Editing a nanobody against a Bacteroidota RING-type protein

The target is a RING-type domain-containing protein from Bacteroidota, possibly a single domain of it: MAEVRIACPKCDWEPDGKPYWSCTCGHVWNTFDTGGRCPACKKQWEWTQCVVHAGGCLAMSPHLDWYRGLDEWLEEEISKIEVIVETS

The starting nanobody, numbered sequentially along its chain: QVQLQESGGGLVQAGGSLRLSCAASGTDSFFIFMGWYRQAPGKERELVAGILLKIRTVYADSVKSRFTISRDNAKNTVYLQMNSLKPEDTAVYYCAAIRITEGLKRYWGQGTQVTVSS

Predicted complex (target, then binder):
């Protein structure tokens, strides 16, 4: 079974749903609810810093690299593509 | 609550083209996946095409080079351009979107019929 999860690319820390990230506009939110977009000012954050005081690290990584397990999920979805021929 | 609105289906002769659209409610929603599945009578629903993480496109082998998926991020909308249609493409096409923050909850559209006559 594919396990899609959110984890820091450097230290594997997994966010707990709390709003740790702040925008330059001052808004604080859980960046993974919006895929890196600030819901207040609409700025798209392409990089996401890990949270050292919550058990993570200081690394700043591309936001999309935090989404893990997608290759395995995709392989499972693709393997369903050719289900066809044997029906009456 | 997320709603997916599909449009663009219909009847077309083999070799023809159709363009499907799917718009999701809310511009701030993030979907790790948006795409299209199809289901022909008596068959299982299958992935046709999708966009993963807004940028990674995937296609079923049976539609590769004939179908093109694209995304309009400003509208949270995906499009499926279907060219060189074959009778085998006849099916109900369903838009799907997946949110990671809801335990990979998969949202489905109502489905739109595509019928390709020979």
């Amino acid at each position: 079974m594919a396990e899609v999860r959110i984890a820091c690319p450097k230290c594997d820390w997994e966010p707990d749903g709390k709003p740790y990230w702040s925008c330059t506009c001052g808004h604080v939110w859980n960046t993974f609810d919006t895929g890196g977009r600030c819901p207040a000012c609409k700025k798209q954050w392409e990089w996401t810093q890990c949270v050292v005081h919550a058990g993570g690290c200081l690394a700043m990584s591309p936001h999309l690299d935090w989404y893990r397990g997608l290759d395995e999920w995709l392989e499972e979805e693709i393997s369903k593509i050719e289900v066809i021929v044997e029906t009456s | 609550q997320v709603q997916l609105q599909e449009s663009g289906g219909g009847l077309v002769q083999a070799g023809g083209s159709l363009r499907l659209s799917c718009a999701a409610s809310g511009t701030d929603s993030f979907f790790i996946f948006m795409g299209w599945y199809r289901q022909a009578p008596g068959k299982e629903r299958e992935l046709v095409a999708g966009i993963l993480l807004k940028i990674r496109t995937v296609y079923a082998d049976s539609v590769k080079s004939r179908f093109t998926i694209s995304r309009d991020n400003a509208k949270n909308t995906v499009y499926l351009q279907m060219n060189s249609l074959k009778p085998e493409d006849t099916a109900v096409y369903y838009c799907a979107a997946i949110r990671i923050t809801e335990g990979l909850k998969r949202y489905w559209g109502q489905g739109t019929q595509v019928t390709v006559s020979s």

All structures and outcomes here are computed predictions, not laboratory measurements.

1. Q: Binder Arg56, in CDR2, forms a salt bridge with target Asp71. What does R56K do? A: The edit is predicted to be neutral and is not kept. Lysine preserves the bridge and also rests against target Leu74, so either positive side chain seems to serve.

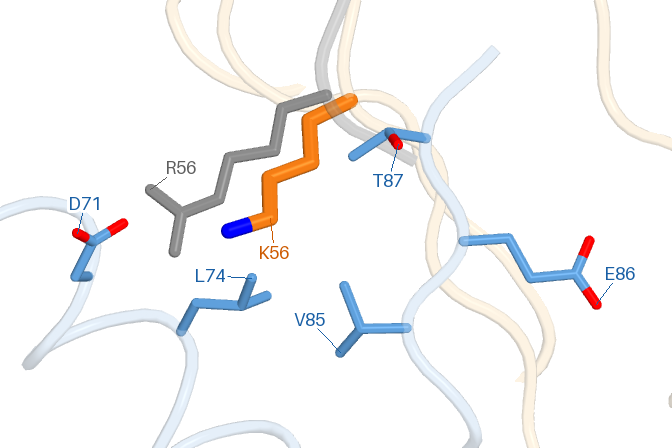
R56K near target Asp71 and Leu74, with the old side chain gray, the new one orange and target residues blue. In every panel, a dashed line is a polar contact in that particular model; the discussion ignores those that don't recur across predictions.

2. Q: Binder Lys54, in CDR2, only grazes target Gln44. How does K54I fare? A: It ranks lower than the parent. Isoleucine packs against Gln44, but the pose shifts, breaking the salt bridge from binder Asp28 to target Lys42 and loosening the hold on target Tyr67 and Trp73. These losses probably outweigh the gains.

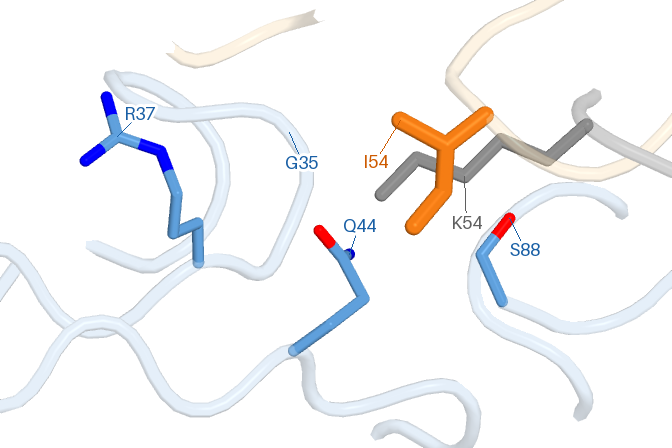
K54I with target Gly35, Arg37 and Gln44.

3. Q: In CDR1, binder Phe33 lies against target Trp73. What follows from F33P? A: The ranking is about level, and the parent stays. Proline merely brushes target Leu70 and Trp73. The binder resettles, and new contacts with target Arg37 and Ile78 may offset those it loses.

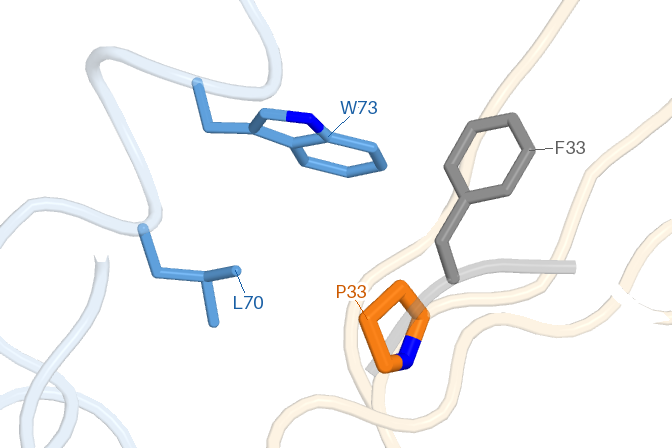
F33P with target Leu70 and Trp73.

4. Q: Binder Leu104, in CDR3, packs against target Val4. What happens with L104R? A: The prediction is neutral, leaving the parent unchanged. Arginine only skims the target's N-terminus and Trp73, while binder Ile32 picks up Val4, perhaps compensating.

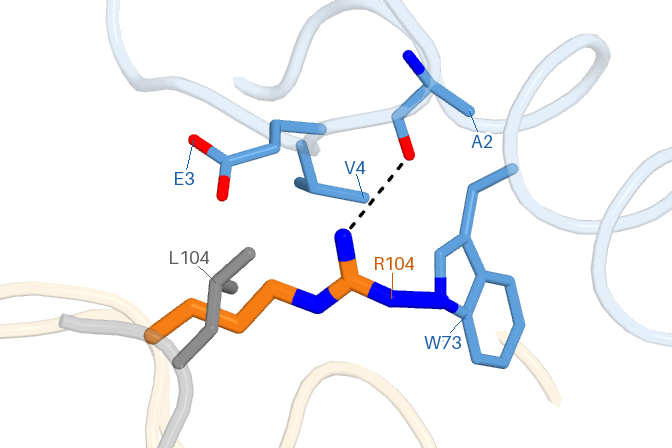
L104R with target Ala2, Glu3, Val4 and Trp73.

5. Q: Binder Glu102, in CDR3, has no lasting contact with the target. Does E102T matter? A: It ranks higher and becomes the parent. Threonine makes no steady contact either, but the pose shifts and framework Tyr37 of the binder packs against target Glu77. Removing a negative charge may suit this acidic target, though the contacts give no direct explanation.

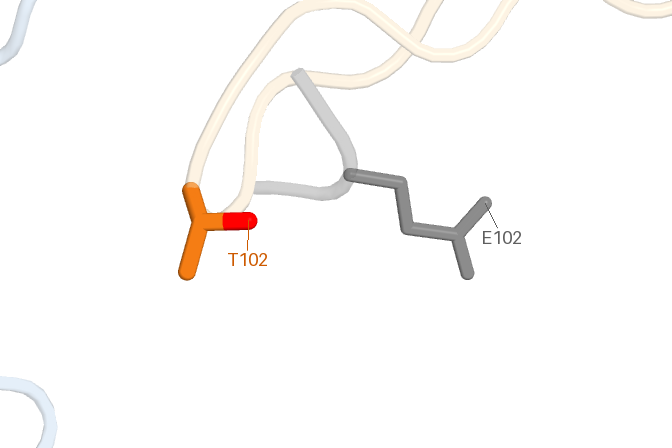
E102T, with the old binder overlaid on the new pose and no target residue near enough to draw.

6. Q: Binder Val58, in CDR2, sits against Leu74 on a target helix. What does V58F bring? A: This edit is predicted to be deleterious. The ring reaches both Leu74 and target Ile78, but the binder moves: its Phe30 and Leu53 leave target Tyr67, and its Leu52 leaves target Trp73. The extra bulk may lever it out of position.

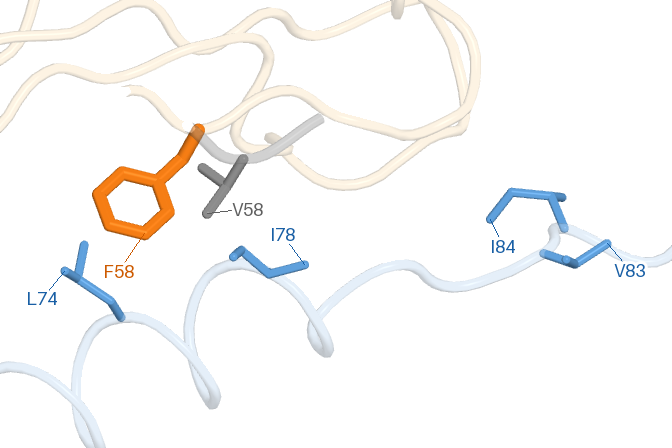
V58F with target Leu74 and Ile78.

7. Q: Binder Ile55, in CDR2, makes no consistent target contact. How does I55H compare? A: It ranks alongside the parent and is set aside. Histidine finds no partner either, which likely explains the tolerance. Elsewhere, binder Asp28 gains a salt bridge to target Arg37, and binder Tyr37 stops packing on target Glu77.

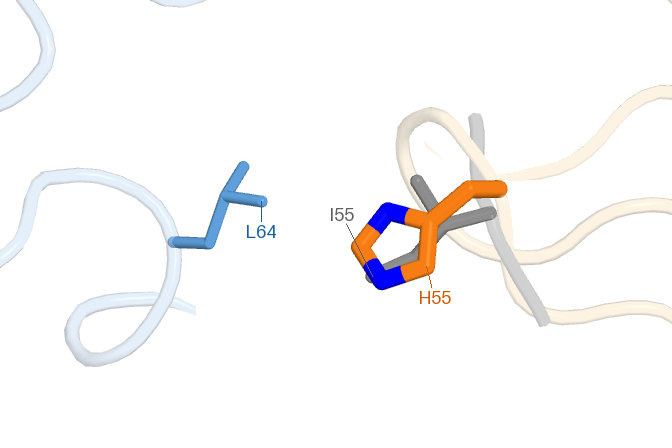
I55H with target Leu64.

8. Q: Binder Leu52, in CDR2, packs against target Leu70 and Trp73. What comes of L52I? A: The change is predicted to be neutral, so leucine stays. In a shifted pose, isoleucine meets target Leu74 instead, and binder Arg99 pairs with target Asp33. One hydrophobic contact apparently substitutes for another along the helix.

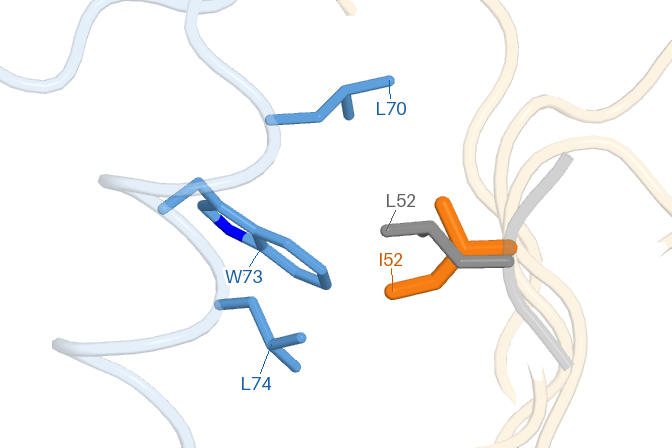
L52I with target Leu70, Trp73 and Leu74.

9. Q: In CDR3, binder Ile98 rests on target Trp73. What is the effect of I98F? A: It is predicted to be beneficial and joins E102T in the parent. Phenylalanine keeps the contact, plausibly offering the tryptophan a broader surface. The pose also shifts, taking binder Leu52 off Trp73 and adding salt bridges from binder Lys43 and Arg99 to target Glu82 and Asp33, respectively, so the ring may help indirectly too.

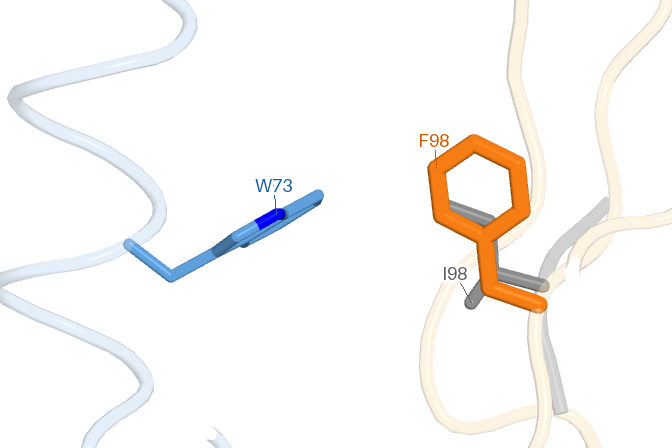
I98F with target Trp73.

10. Q: Binder Arg56 still pairs with target Asp71. How does R56M turn out? A: The design ranks lower. Methionine cannot form the salt bridge and hardly reaches target Leu74. Since lysine was tolerated in round 1, positive charge is probably what this position needs.

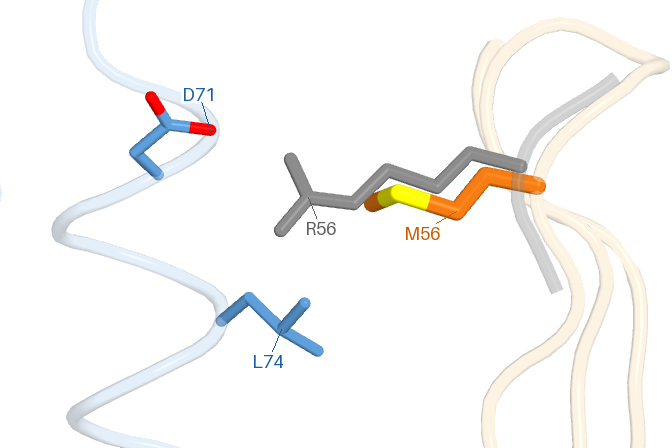
R56M with target Asp71 and Leu74.

11. Q: Binder Leu53, in CDR2, nestles among target Leu64, Tyr67 and Leu70. What does L53I change? A: It ranks far below the parent. Isoleucine retains only Leu64, and the binder's salt bridges to target Glu77 and Glu82 disappear. The two side chains are the same size, so branching closer to the backbone likely spoils the fit.

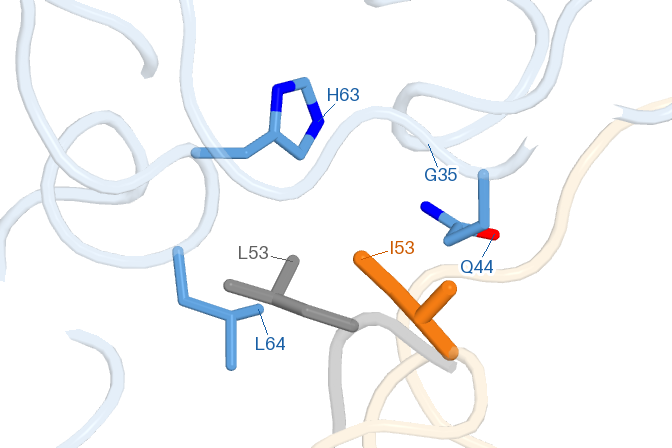
L53I, with the old binder overlaid on the new pose, near target His63 and Leu64.

12. Q: Binder Arg106, in CDR3, makes a salt bridge with target Glu77. Where does R106F land? A: It is predicted to be deleterious. The pose shifts, and phenylalanine settles against target Met1. Contact with a chain end that may well be mobile seems a poor exchange for a charge pair on the helix.

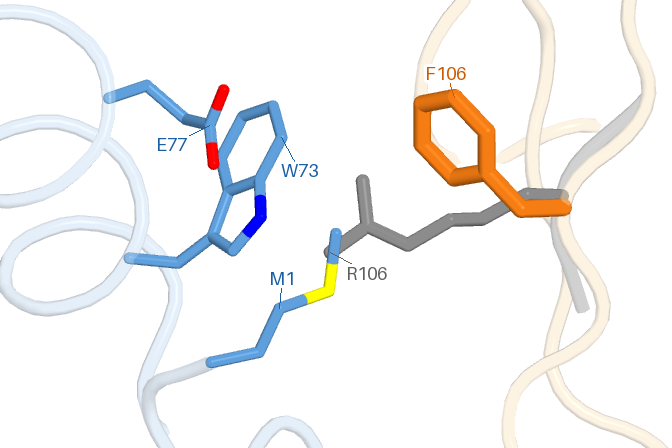
R106F with target Met1, Trp73 and Glu77.

13. Q: Binder Ile55 now lightly touches target Leu64. What does I55E do? A: The ranking hardly moves, and the edit is not kept. Glutamate has no steady partner, again suggesting a peripheral position. The bridge from binder Lys43 to target Glu82 also goes, so it may count for little.

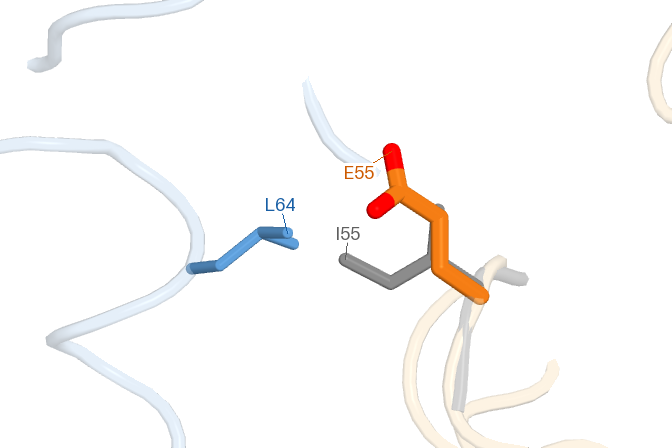
I55E with target Leu64.

14. Q: Binder Ser29, in CDR1, just brushes target Asp33. How does S29I fare? A: It ranks higher, entering the parent with E102T and I98F. Isoleucine touches Asp33 just as lightly, so the contacts leave the gain unexplained. A branched side chain might steady the loop.

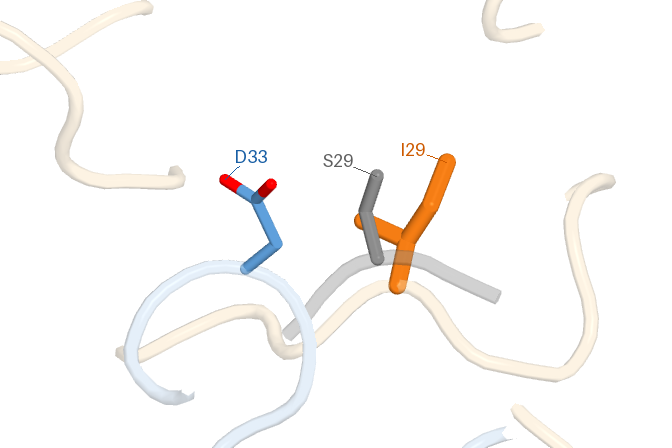
S29I with target Asp33.

15. Q: Binder Phe30, in CDR1, packs against target Thr34, Gly35 and Tyr67, and the backbones of Phe30 and target Asp33 share a hydrogen bond. What happens with F30A? A: The edit is predicted to be strongly deleterious. Alanine keeps the hydrogen bond and Thr34 but loses Gly35 and Tyr67, suggesting that the ring's reach is what matters.

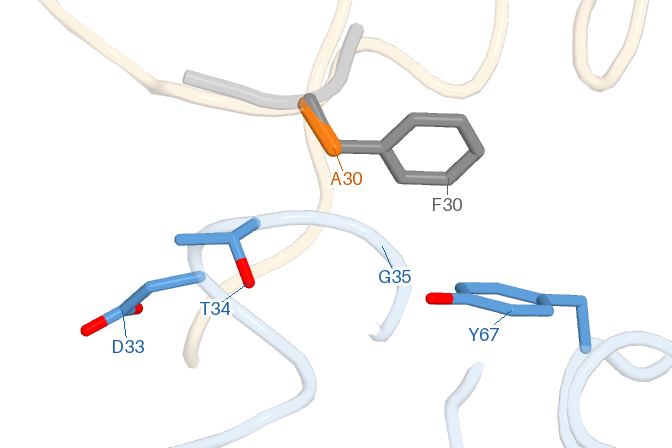
F30A with target Asp33, Thr34, Gly35 and Tyr67.

16. Q: Binder Phe33 still packs against target Trp73. What follows from F33Y? A: The design ranks much lower. Tyrosine keeps that contact, and no other change accounts for the drop. Proline was tolerated on an earlier parent, so the trouble may be fitting an extra hydroxyl into hydrophobic surroundings.

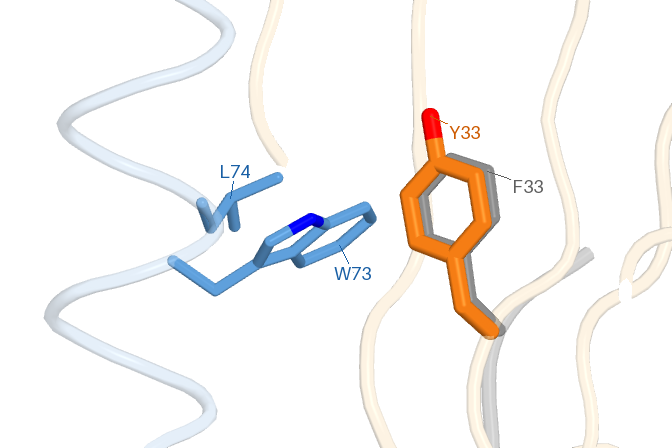
F33Y with target Trp73 and Leu74.

17. Q: Binder Phe30 spans the target's Asp33 to Gly35 stretch and Tyr67. How does F30L compare? A: It falls far lower in rank. Leucine touches target Thr34 and Arg37 but gives up Gly35, Tyr67 and the backbone hydrogen bond. Hydrophobicity alone appears insufficient here.

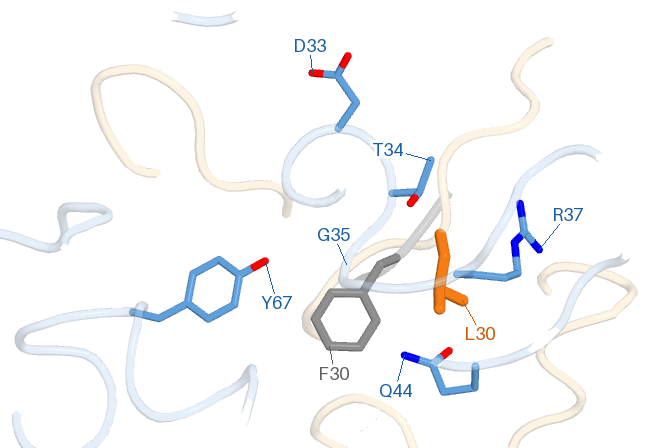
F30L with target Asp33, Thr34, Gly35, Arg37 and Tyr67.

18. Q: Binder Ile32, in CDR1, leans on target Tyr67. What is the result of I32M? A: It is predicted to be highly deleterious. The model cannot place this variant with confidence, so its contacts are unknown. A long, flexible methionine may fail to reproduce isoleucine's compact fit.

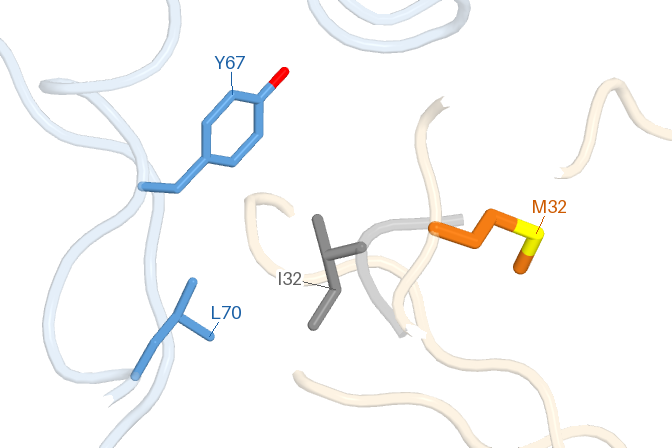
I32M, overlaid on the earlier design's pose, with target Tyr67 and Leu70.

19. Q: The parent's Phe30 contacts target Asp33, Thr34, Gly35 and Tyr67. What does F30V do? A: It ranks far lower. Valine holds only Thr34, and in the shifted pose binder Leu53 leaves target Tyr67 and Leu70, while binder Asp28 loses target Lys42. Like alanine and leucine, valine probably lacks the broad, flat surface needed here.

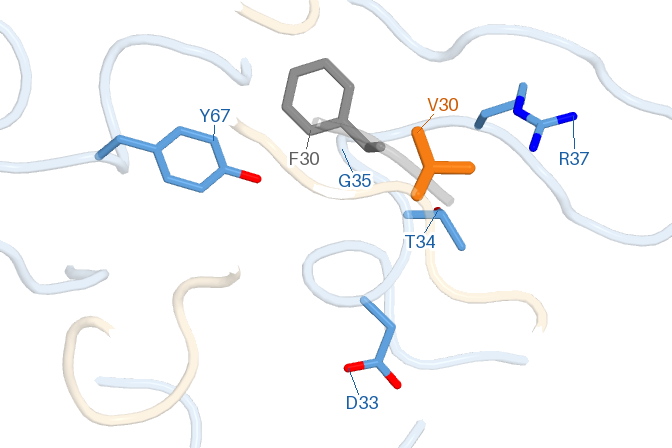
F30V with target Asp33, Thr34, Gly35 and Tyr67.

The best design carries S29I, I98F and E102T, ranks far higher than the start, and has a confidently predicted interface: QVQLQESGGGLVQAGGSLRLSCAASGTDIFFIFMGWYRQAPGKERELVAGILLKIRTVYADSVKSRFTISRDNAKNTVYLQMNSLKPEDTAVYYCAAFRITTGLKRYWGQGTQVTVSS

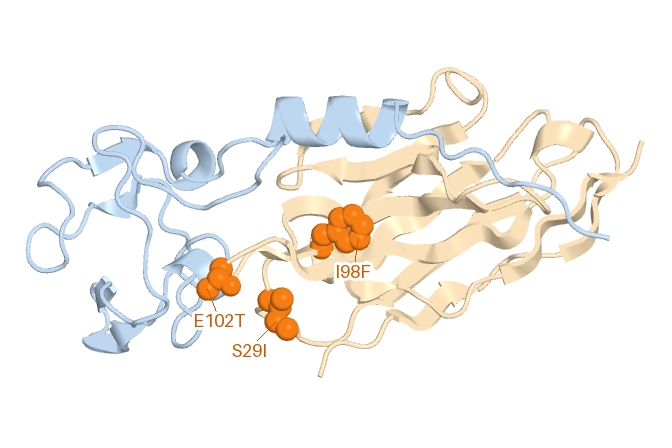
The whole final complex, with the target pale blue, the binder pale orange and side chains that differ from the start as orange spheres.

What does this target want from a binder? The predictions favor closely fitted hydrophobic side chains around target Tyr67, Leu70, Trp73 and Leu74. Binder Phe30, Ile32 and Leu53 all meet Tyr67, and every replacement tried for them ranks far lower. Against target Trp73, phenylalanine is preferred to isoleucine at binder position 98 and to tyrosine at 33. Facing target Leu74, binder position 58 does better with a small valine than with a bulky ring.

The predictions also favor positive charges opposite the target's acidic helix residues: arginine or lysine at binder position 56 for Asp71, and arginine at 106 for Glu77. Binder Ile29 and Thr102 help for reasons the contacts leave unclear, while positions 52, 55 and 104 tolerate the edits tried. The changes to avoid are hydrophobic replacements for those two charges or for binder Lys54, a smaller side chain at 30, and seemingly conservative swaps beside target Tyr67.